Researcher: The target is a bacterial DinB-like domain-containing protein.

Target sequence: MDTHCKTIIWQQFGAAIDTLENAIVACPDDLWADRKKQPEFWAVVHHTVFWLDYYLSESANNFVPPAPFGLEELDPAGVLPERPYTKDELLKYLEHGRKKCRTTIEAMTDEQATRPYKFGRLDLSFGELLLYSMRHVQHGAAQLNLILRQTFDIPSPWIFKAKE

Starting binder: GPKRIRPGINRIFQRFRRRMIAAVRAGYTKEEQQAIADEFLDEIEANLGPSFATAFGSFVESFLTKTPDEILAVLQ

Backbone model:
């Protein structure tokens, strides 16, 4: 994959990640783990960051999230983590995902981009998976921004390109 | 403390679990079992989003190589 394509993908994927980060930072303390909101704000954040981490992992068979995060997202019984993760924990996890995303894009070859990724119903090339994952991050961020707007009238800035 | 559960996912899963147990006991074919699994995955995707449906698709896909007794052991 040439440098121009890598730059395009990073500028837009990083913008989606920045959008998610802004929603996390903007969340009021009393909303973060409020059970009266379904889904809970922190749980939408965790879901979004977990799948960023998961989709950027080349082998689904050996995926291990960093501590303290677990594999509850994969449990069909709908098990939640034992406790809400804190804003600080999830910002650190997001930074882990951001670094993995950047490293993955920088190292991408044409061979890797054309490699099949098959997981459950998902059947994409790895290059398509990058764009799919970017869409998933922006989707989660948009859900969070809607909650912030409706609940606290908190506006969301529009991010055109990755800040770094 | 006790495990916390996502009520929407758990409700859909418990319905799938009961239907699949009954189907396996009734001697349903793999194709008939897949139809039940597809309805479960469609409902998860529609209500919770594609990432959950993708993950749970991998779970139900593991049944393709399991015997009836092995499926019952997983679900019971």

None of these binders has been made or assayed, so all structures and binding effects are predictions.

What happens with p.Phe56Ile? The binder's Phe56, in helix 3, rests against the target's Leu74, Asp75 and Pro76.

Modeller: The mutant scores below the starting binder, which remains the parent sequence. It cannot be placed reliably on the target. A branched isoleucine may cover this patch less well than a flat ring.

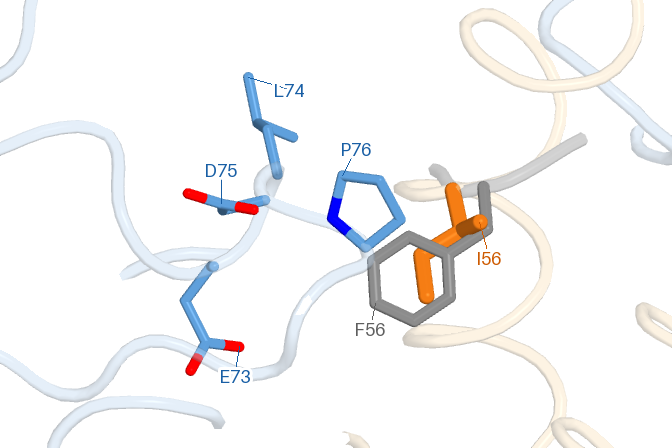
The p.Phe56Ile mutant is overlaid on the parent's pose near target Glu73, Leu74, Asp75 and Pro76, with the old side chain gray, the new orange and the target blue. Throughout, dashed lines are the polar contacts of just the one model drawn; the text counts only contacts that most of the models share.

Researcher: What about p.Arg6Leu, p.Phe52Gln, p.Thr54Glu and p.Phe56Trp together? Binder Arg6, in the opening loop, pairs with target Glu73. In helix 3, Phe52 meets target His47 and Glu73, and Thr54 meets target Phe119 and Leu122.

Modeller: This scores far below the parent sequence, with no dependable binding pose. Removing a salt-bridge partner or putting charge beside hydrophobic residues could each hurt, but the mutations cannot be separated.

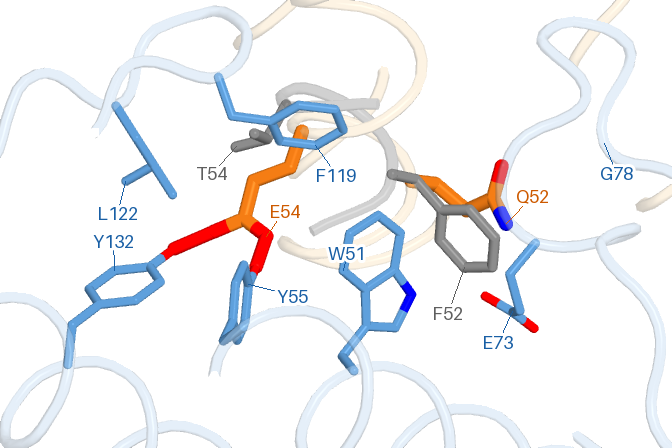
The mutations p.Thr54Glu and p.Phe52Gln appear with target residues including Trp51, Glu73, Phe119 and Leu122.

Researcher: Binder Ala55, in helix 3, sits against target Trp51 and Leu74. How does p.Ala55Val fare?

Modeller: It scores below the parent sequence. Valine keeps both contacts, but binder Asn10 and Phe13 lose their hold on the target's Pro76–Ala77 stretch. The extra bulk may shift the binder.

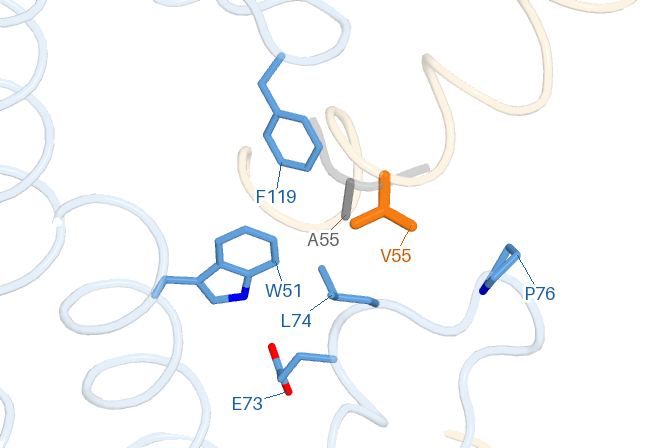
Target Trp51, Leu74 and Pro76 are drawn around p.Ala55Val.

Researcher: And p.Gly49Asp? This binder glycine, in the loop before helix 3, has no stable target contact.

Modeller: That mutant scores far above the parent sequence and takes its place. Asp49 hydrogen-bonds to target His47, His136 and His139 and lies against the first two, while binder Arg4 gains contact with target Pro84. A carboxylate probably suits this histidine cluster because it can accept hydrogen bonds from several rings, where glycine has no side chain to offer.

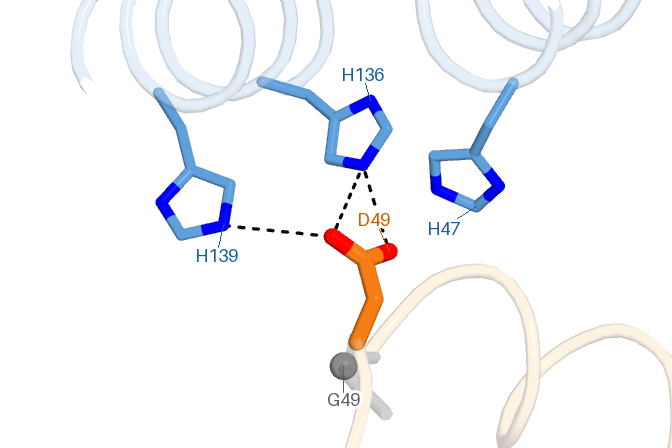
The p.Gly49Asp site is shown with target His47, His136 and His139.

Researcher: Binder Ser58, in helix 3, touches target Phe119. What does p.Ser58Leu do?

Modeller: It scores above the parent sequence and is carried forward with Asp49. Leucine reaches target Tyr54 as well as Phe119, plausibly burying more aromatic surface. Binder Thr54 gains contact with target Trp51 and a hydrogen bond to Tyr55, although binder Phe52 and Phe56 loosen from the target's Glu73–Asp75 stretch.

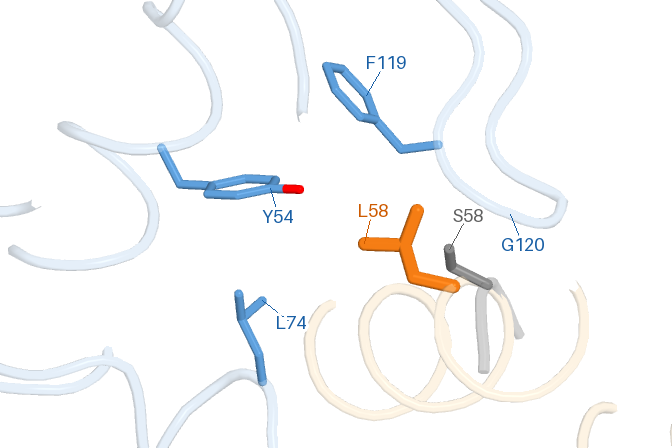
Target Tyr54, Leu74, Phe119 and Gly120 surround p.Ser58Leu.

Researcher: Binder Pro50 begins helix 3 and only grazes target Tyr132 and His136. What about p.Pro50Lys?

Modeller: The mutant scores far below the parent sequence. Lysine merely brushes target Tyr132, and among other shifts, binder Asp49 loses its hydrogen bond to target His139. Proline's rigidity may help position the neighbouring aspartate.

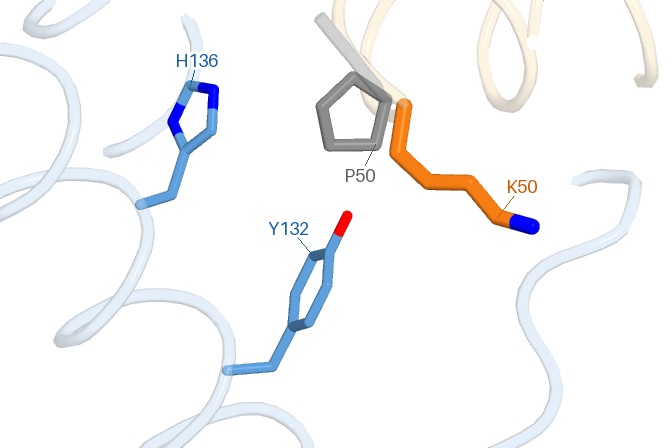
The mutation p.Pro50Lys is drawn beside target Tyr132 and His136.

Researcher: In helix 1, binder Phe13 lies on target Pro76 and Ala77. How does p.Phe13Trp compare?

Modeller: It scores about level with the parent sequence and is not kept. Tryptophan covers the same residues, so the larger ring apparently adds little.

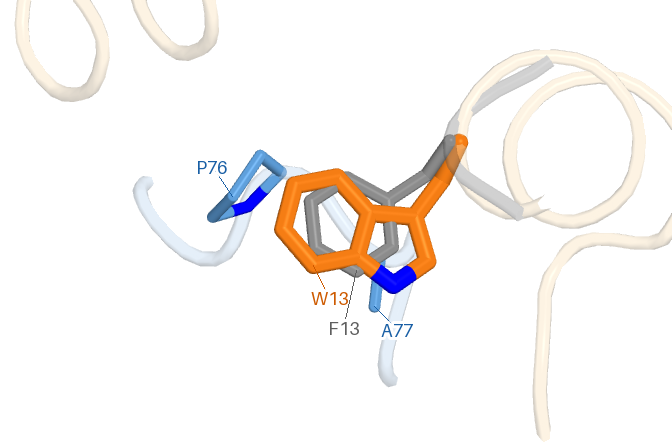
Target Pro76 and Ala77 accompany p.Phe13Trp.

Researcher: Binder Asp42, in helix 2, forms a salt bridge with target Arg121. What follows from p.Asp42Gly?

Modeller: The score is essentially unchanged, and the parent sequence stays. Glycine hardly reaches target Arg121, suggesting the bridge is dispensable, perhaps because binder Glu45 also pairs with that arginine.

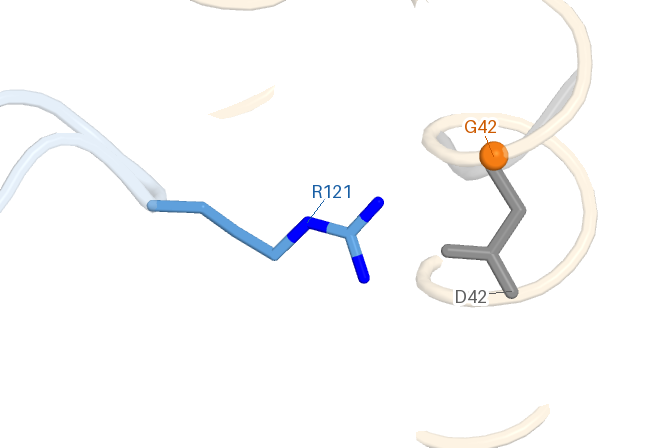
The p.Asp42Gly site appears with target Arg121.

Researcher: And p.Arg6Pro? Besides its salt bridge to target Glu73, binder Arg6 makes a backbone hydrogen bond with target Gly78 and touches Gly78 and Leu80.

Modeller: This one scores below the parent sequence. Proline retains only the contact with target Leu80, and binder Asn10 loses its hydrogen bond to target Ala77. Proline has neither a positive charge nor a backbone NH, which probably explains the cost.

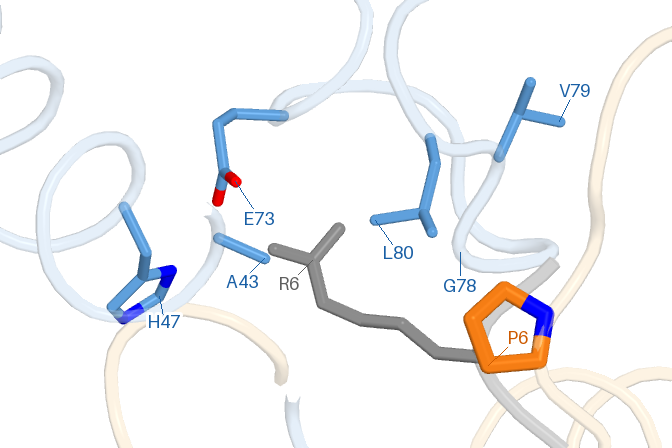
Target residues including Glu73, Gly78, Val79 and Leu80 frame p.Arg6Pro.

Researcher: Consider p.Phe13Lys, p.Asp42Ala, p.Asp49Glu and p.Phe56Pro. On the target, the old residues respectively meet Pro76 and Ala77, Arg121, the histidine cluster and, now only faintly, Pro76.

Modeller: Together they score far below the parent sequence, and no trustworthy pose emerges. Proline may disrupt helix 3, and glutamate may be too long for the histidine site, but neither effect is isolated.

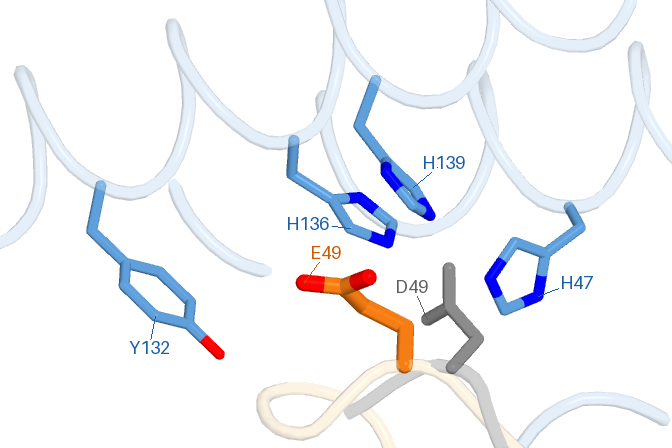
The mutant carrying p.Asp49Glu is overlaid on the parent's pose near target His47, Tyr132, His136 and His139.

Researcher: What about p.Ile5Thr, p.Phe13Tyr, p.Phe40His and p.Phe63Leu? Binder Ile5 skims the target's Gly78–Leu80 loop, and Phe13 covers target Pro76 and Ala77. Binder Phe40 and Phe63, in helices 2 and 3, make no lasting target contact.

Modeller: The combination scores above the parent sequence, so all four are carried forward. Thr5 settles against target Gly78 and Val79, while binder Arg6 stops packing against Gly78. Tyr13 keeps the old ring's partners, and His40 and Leu63 stay off the interface. Threonine's closer fit may help, but no single mutation can take the credit.

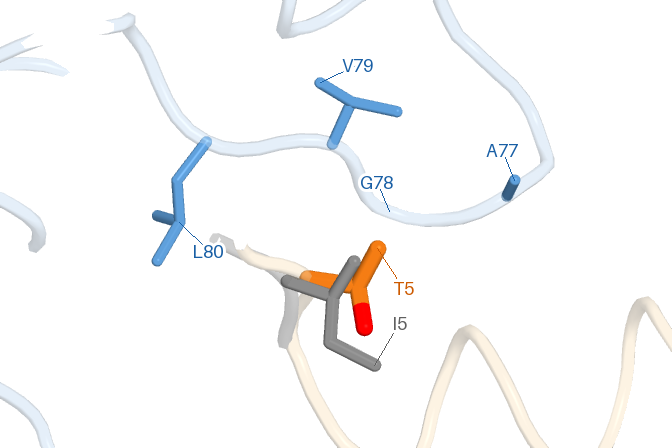
The mutation p.Ile5Thr is shown with target Ala77, Gly78, Val79 and Leu80.

Researcher: With binder Tyr13 now on target Pro76 and Ala77, what does p.Tyr13Leu do?

Modeller: Leucine scores below the parent sequence. It touches the same pair, but binder Asn10 loses its hydrogen bond to target Ala77, and binder Thr5 and Leu58 lose target Gly78 and Tyr54, respectively. An aromatic ring may seat helix 1 better against the proline.

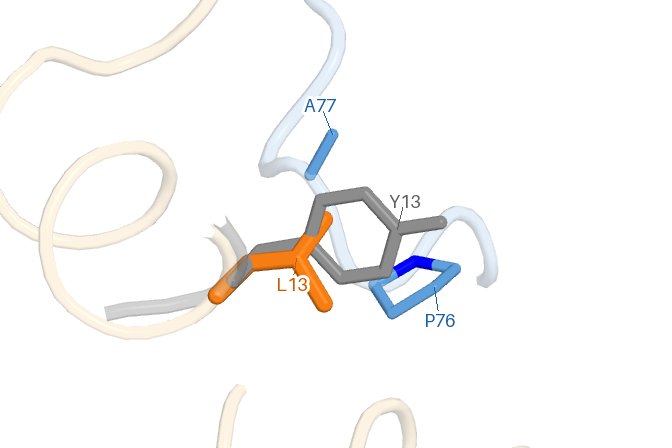
Target Pro76 and Ala77 are drawn beside p.Tyr13Leu.

Researcher: Binder Ile9, also in helix 1, contacts target Gly78. How about p.Ile9Val?

Modeller: It scores on a par with the parent sequence, which is retained. Valine still reaches target Gly78, so the extra carbon seems unnecessary.

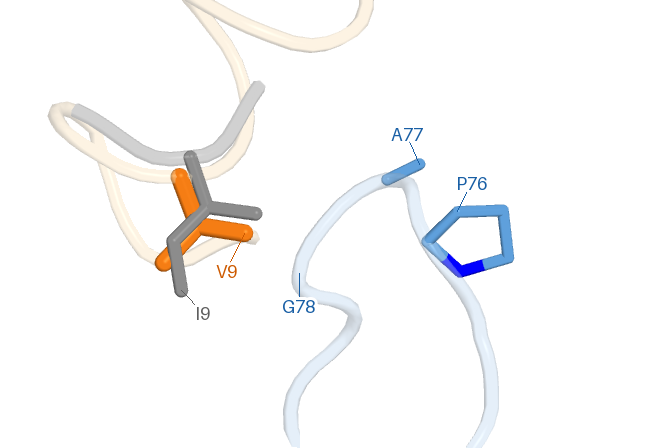
The p.Ile9Val site appears with target Pro76, Ala77 and Gly78.

Researcher: Take p.Arg4Tyr, p.Phe56Val, p.Phe59Leu and p.Glu61Leu. Binder Arg4 pairs with target Glu40, shares a backbone hydrogen bond with target Leu80 and lies against the like-charged Arg35. In helix 3, Phe56 grazes target Pro76, Phe59 rests on it, and Glu61 brushes target Gly120.

Modeller: This mutant scores far below the parent sequence. Val56 and Leu59 touch target Pro76, and Leu61 meets target Gly120. However, Tyr4 finds no stable partner, binder Thr5 loses its contacts, and binder Arg6 loses its backbone bond to target Gly78. Loosening of the opening loop is a plausible cause, though the other mutations may contribute.

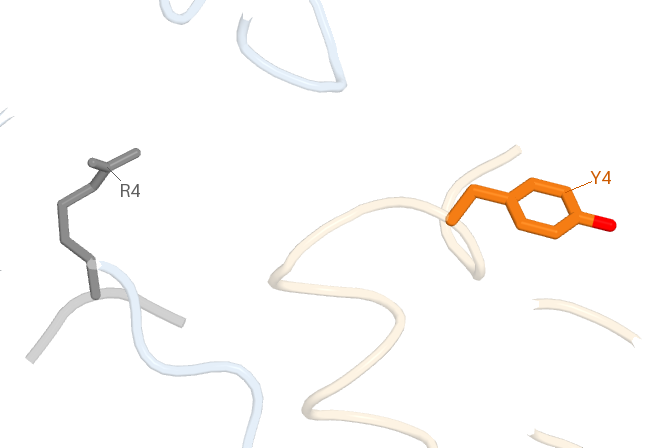
The p.Arg4Tyr site is shown with the old binder overlaid on the new pose and no target residue close enough to draw.

Researcher: Binder Ser51, in helix 3, touches target Trp51 and hydrogen-bonds to target Tyr55 and His136. What happens with p.Ser51Gly?

Modeller: It scores below the parent sequence. Glycine only skims those residues and target His47. Losing the hydroxyl's hydrogen bonds probably matters, and glycine may also loosen the helix.

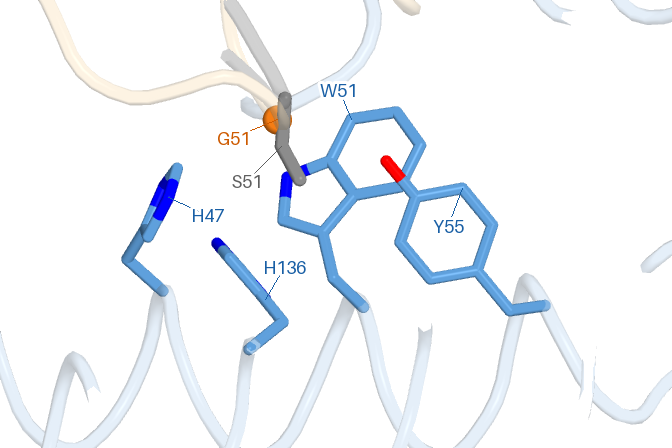
Target His47, Trp51, Tyr55 and His136 surround p.Ser51Gly.

Researcher: And p.Thr5Gln, where the binder's threonine lies against target Gly78 and Val79?

Modeller: The two score about the same, and threonine stays. Glutamine keeps only the contact with target Val79, suggesting some latitude here.

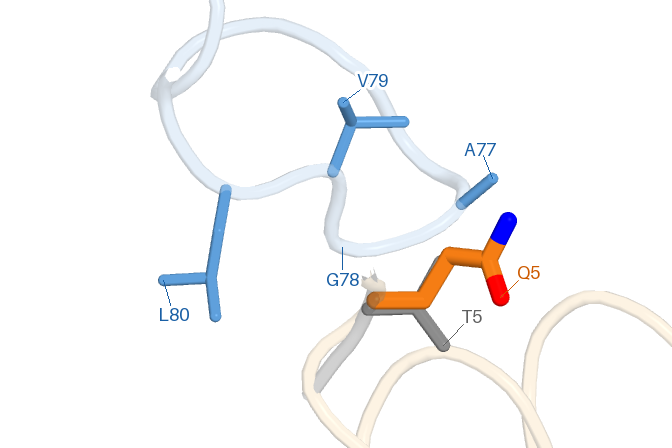
The mutation p.Thr5Gln is drawn with target Ala77, Gly78, Val79 and Leu80.

Researcher: What about p.Arg6Val, p.Pro50Tyr, p.Ser51Asn and p.Ala55Trp? Binder Arg6 pairs with target Glu73, Pro50 grazes target Tyr132 and His136, Ser51 bonds to target Tyr55 and His136, and Ala55 meets target Trp51 and Leu74.

Modeller: The set scores far below the parent sequence. Val6 keeps the backbone bond but lacks the salt bridge, and Tyr50 has no steady partner. Asn51 hydrogen-bonds to target Tyr55 and Tyr132, and the new tryptophan to the backbone of target Leu74. Yet binder Asp49 loses its bonds to target His47 and His136. The larger residues may collectively displace it, outweighing their new contacts.

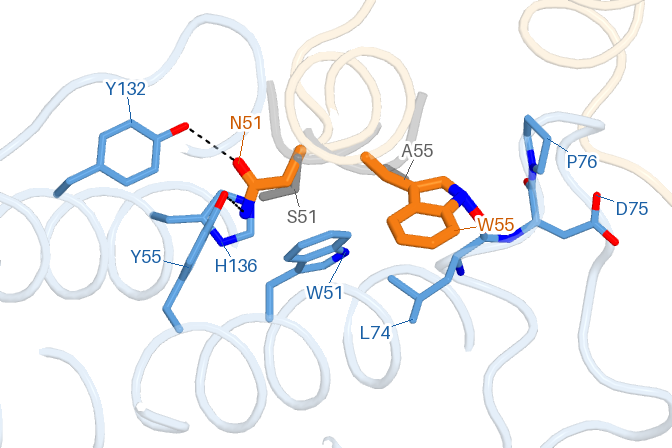
The mutations p.Ser51Asn and p.Ala55Trp appear with target residues including Trp51, Tyr55, Leu74 and Tyr132.

Researcher: Binder Asp38, in helix 2, has only glancing contact with target Arg121. How does p.Asp38Asn fare?

Modeller: It scores level with the parent sequence and is not adopted. Asparagine's contact is just as faint, so this charge seems to matter little.

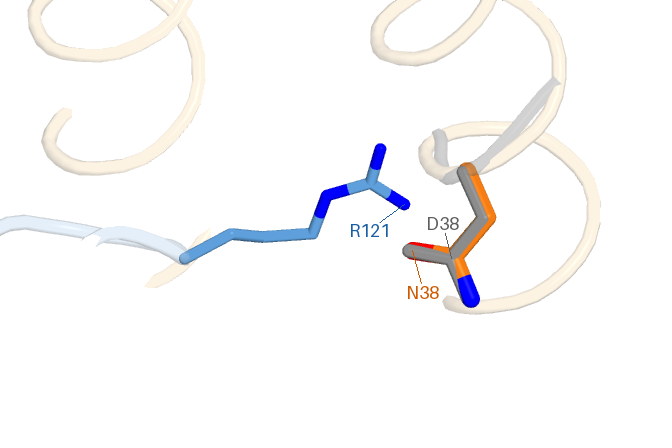
Target Arg121 is shown beside p.Asp38Asn.

Researcher: And p.Asp42Glu, at the binder aspartate that pairs with target Arg121?

Modeller: The score hardly moves, and aspartate stays. Glutamate only brushes the arginine, again suggesting that this salt bridge contributes little.

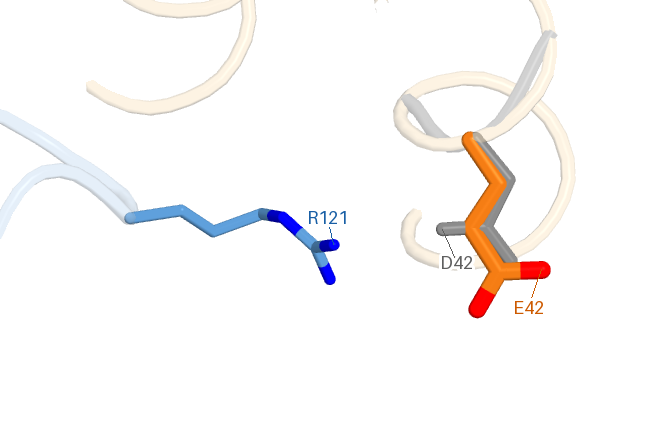
The p.Asp42Glu site is drawn with target Arg121.

Researcher: Which design is best overall?

Modeller: The one carrying p.Ile5Thr, p.Phe13Tyr, p.Phe40His, p.Gly49Asp, p.Ser58Leu and p.Phe63Leu. It scores far above the starting binder, and its interface is predicted with confidence.

Its sequence: GPKRTRPGINRIYQRFRRRMIAAVRAGYTKEEQQAIADEHLDEIEANLDPSFATAFGLFVESLLTKTPDEILAVLQ

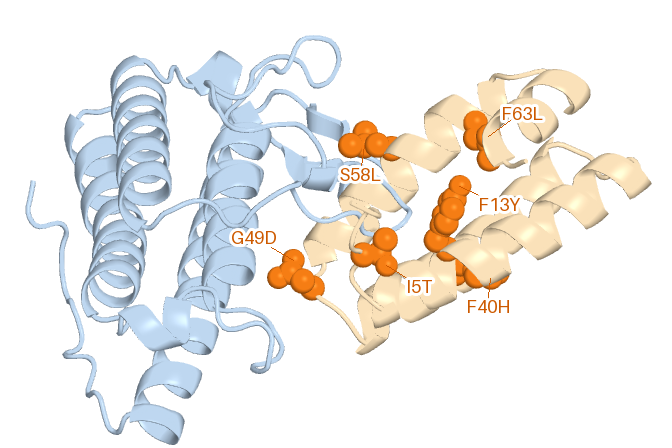
The whole complex shows the target in pale blue and the binder in pale orange, with side chains that differ from the start as orange spheres.

Researcher: What does this target want from a binder?

Modeller: Above all, the predictions favor aspartate at binder position 49, facing target His47, His136 and His139. Nearby on the binder, they favor a rigid Pro50, a small hydrogen-bonding Ser51, a compact Ala55 and phenylalanine over isoleucine at 56. A hydrophobic Leu58 suits target Tyr54 and Phe119.

Along the target's Pro76–Leu80 loop, they favor an aromatic ring at binder position 13 and backbone hydrogen bonds from binder Arg4 and Arg6, whose side chains pair with target Glu40 and Glu73. The case for Arg4 is less certain, since it changes only alongside other mutations. Binder positions 5, 9, 38 and 42 tolerate the single substitutions tried.

Predicted binding suffers with proline at binder position 6, leucine at 13, lysine at 50, glycine at 51 or added bulk at 55. New contacts appear to be a poor trade when they cost Asp49 its hydrogen bonds to the target's histidines.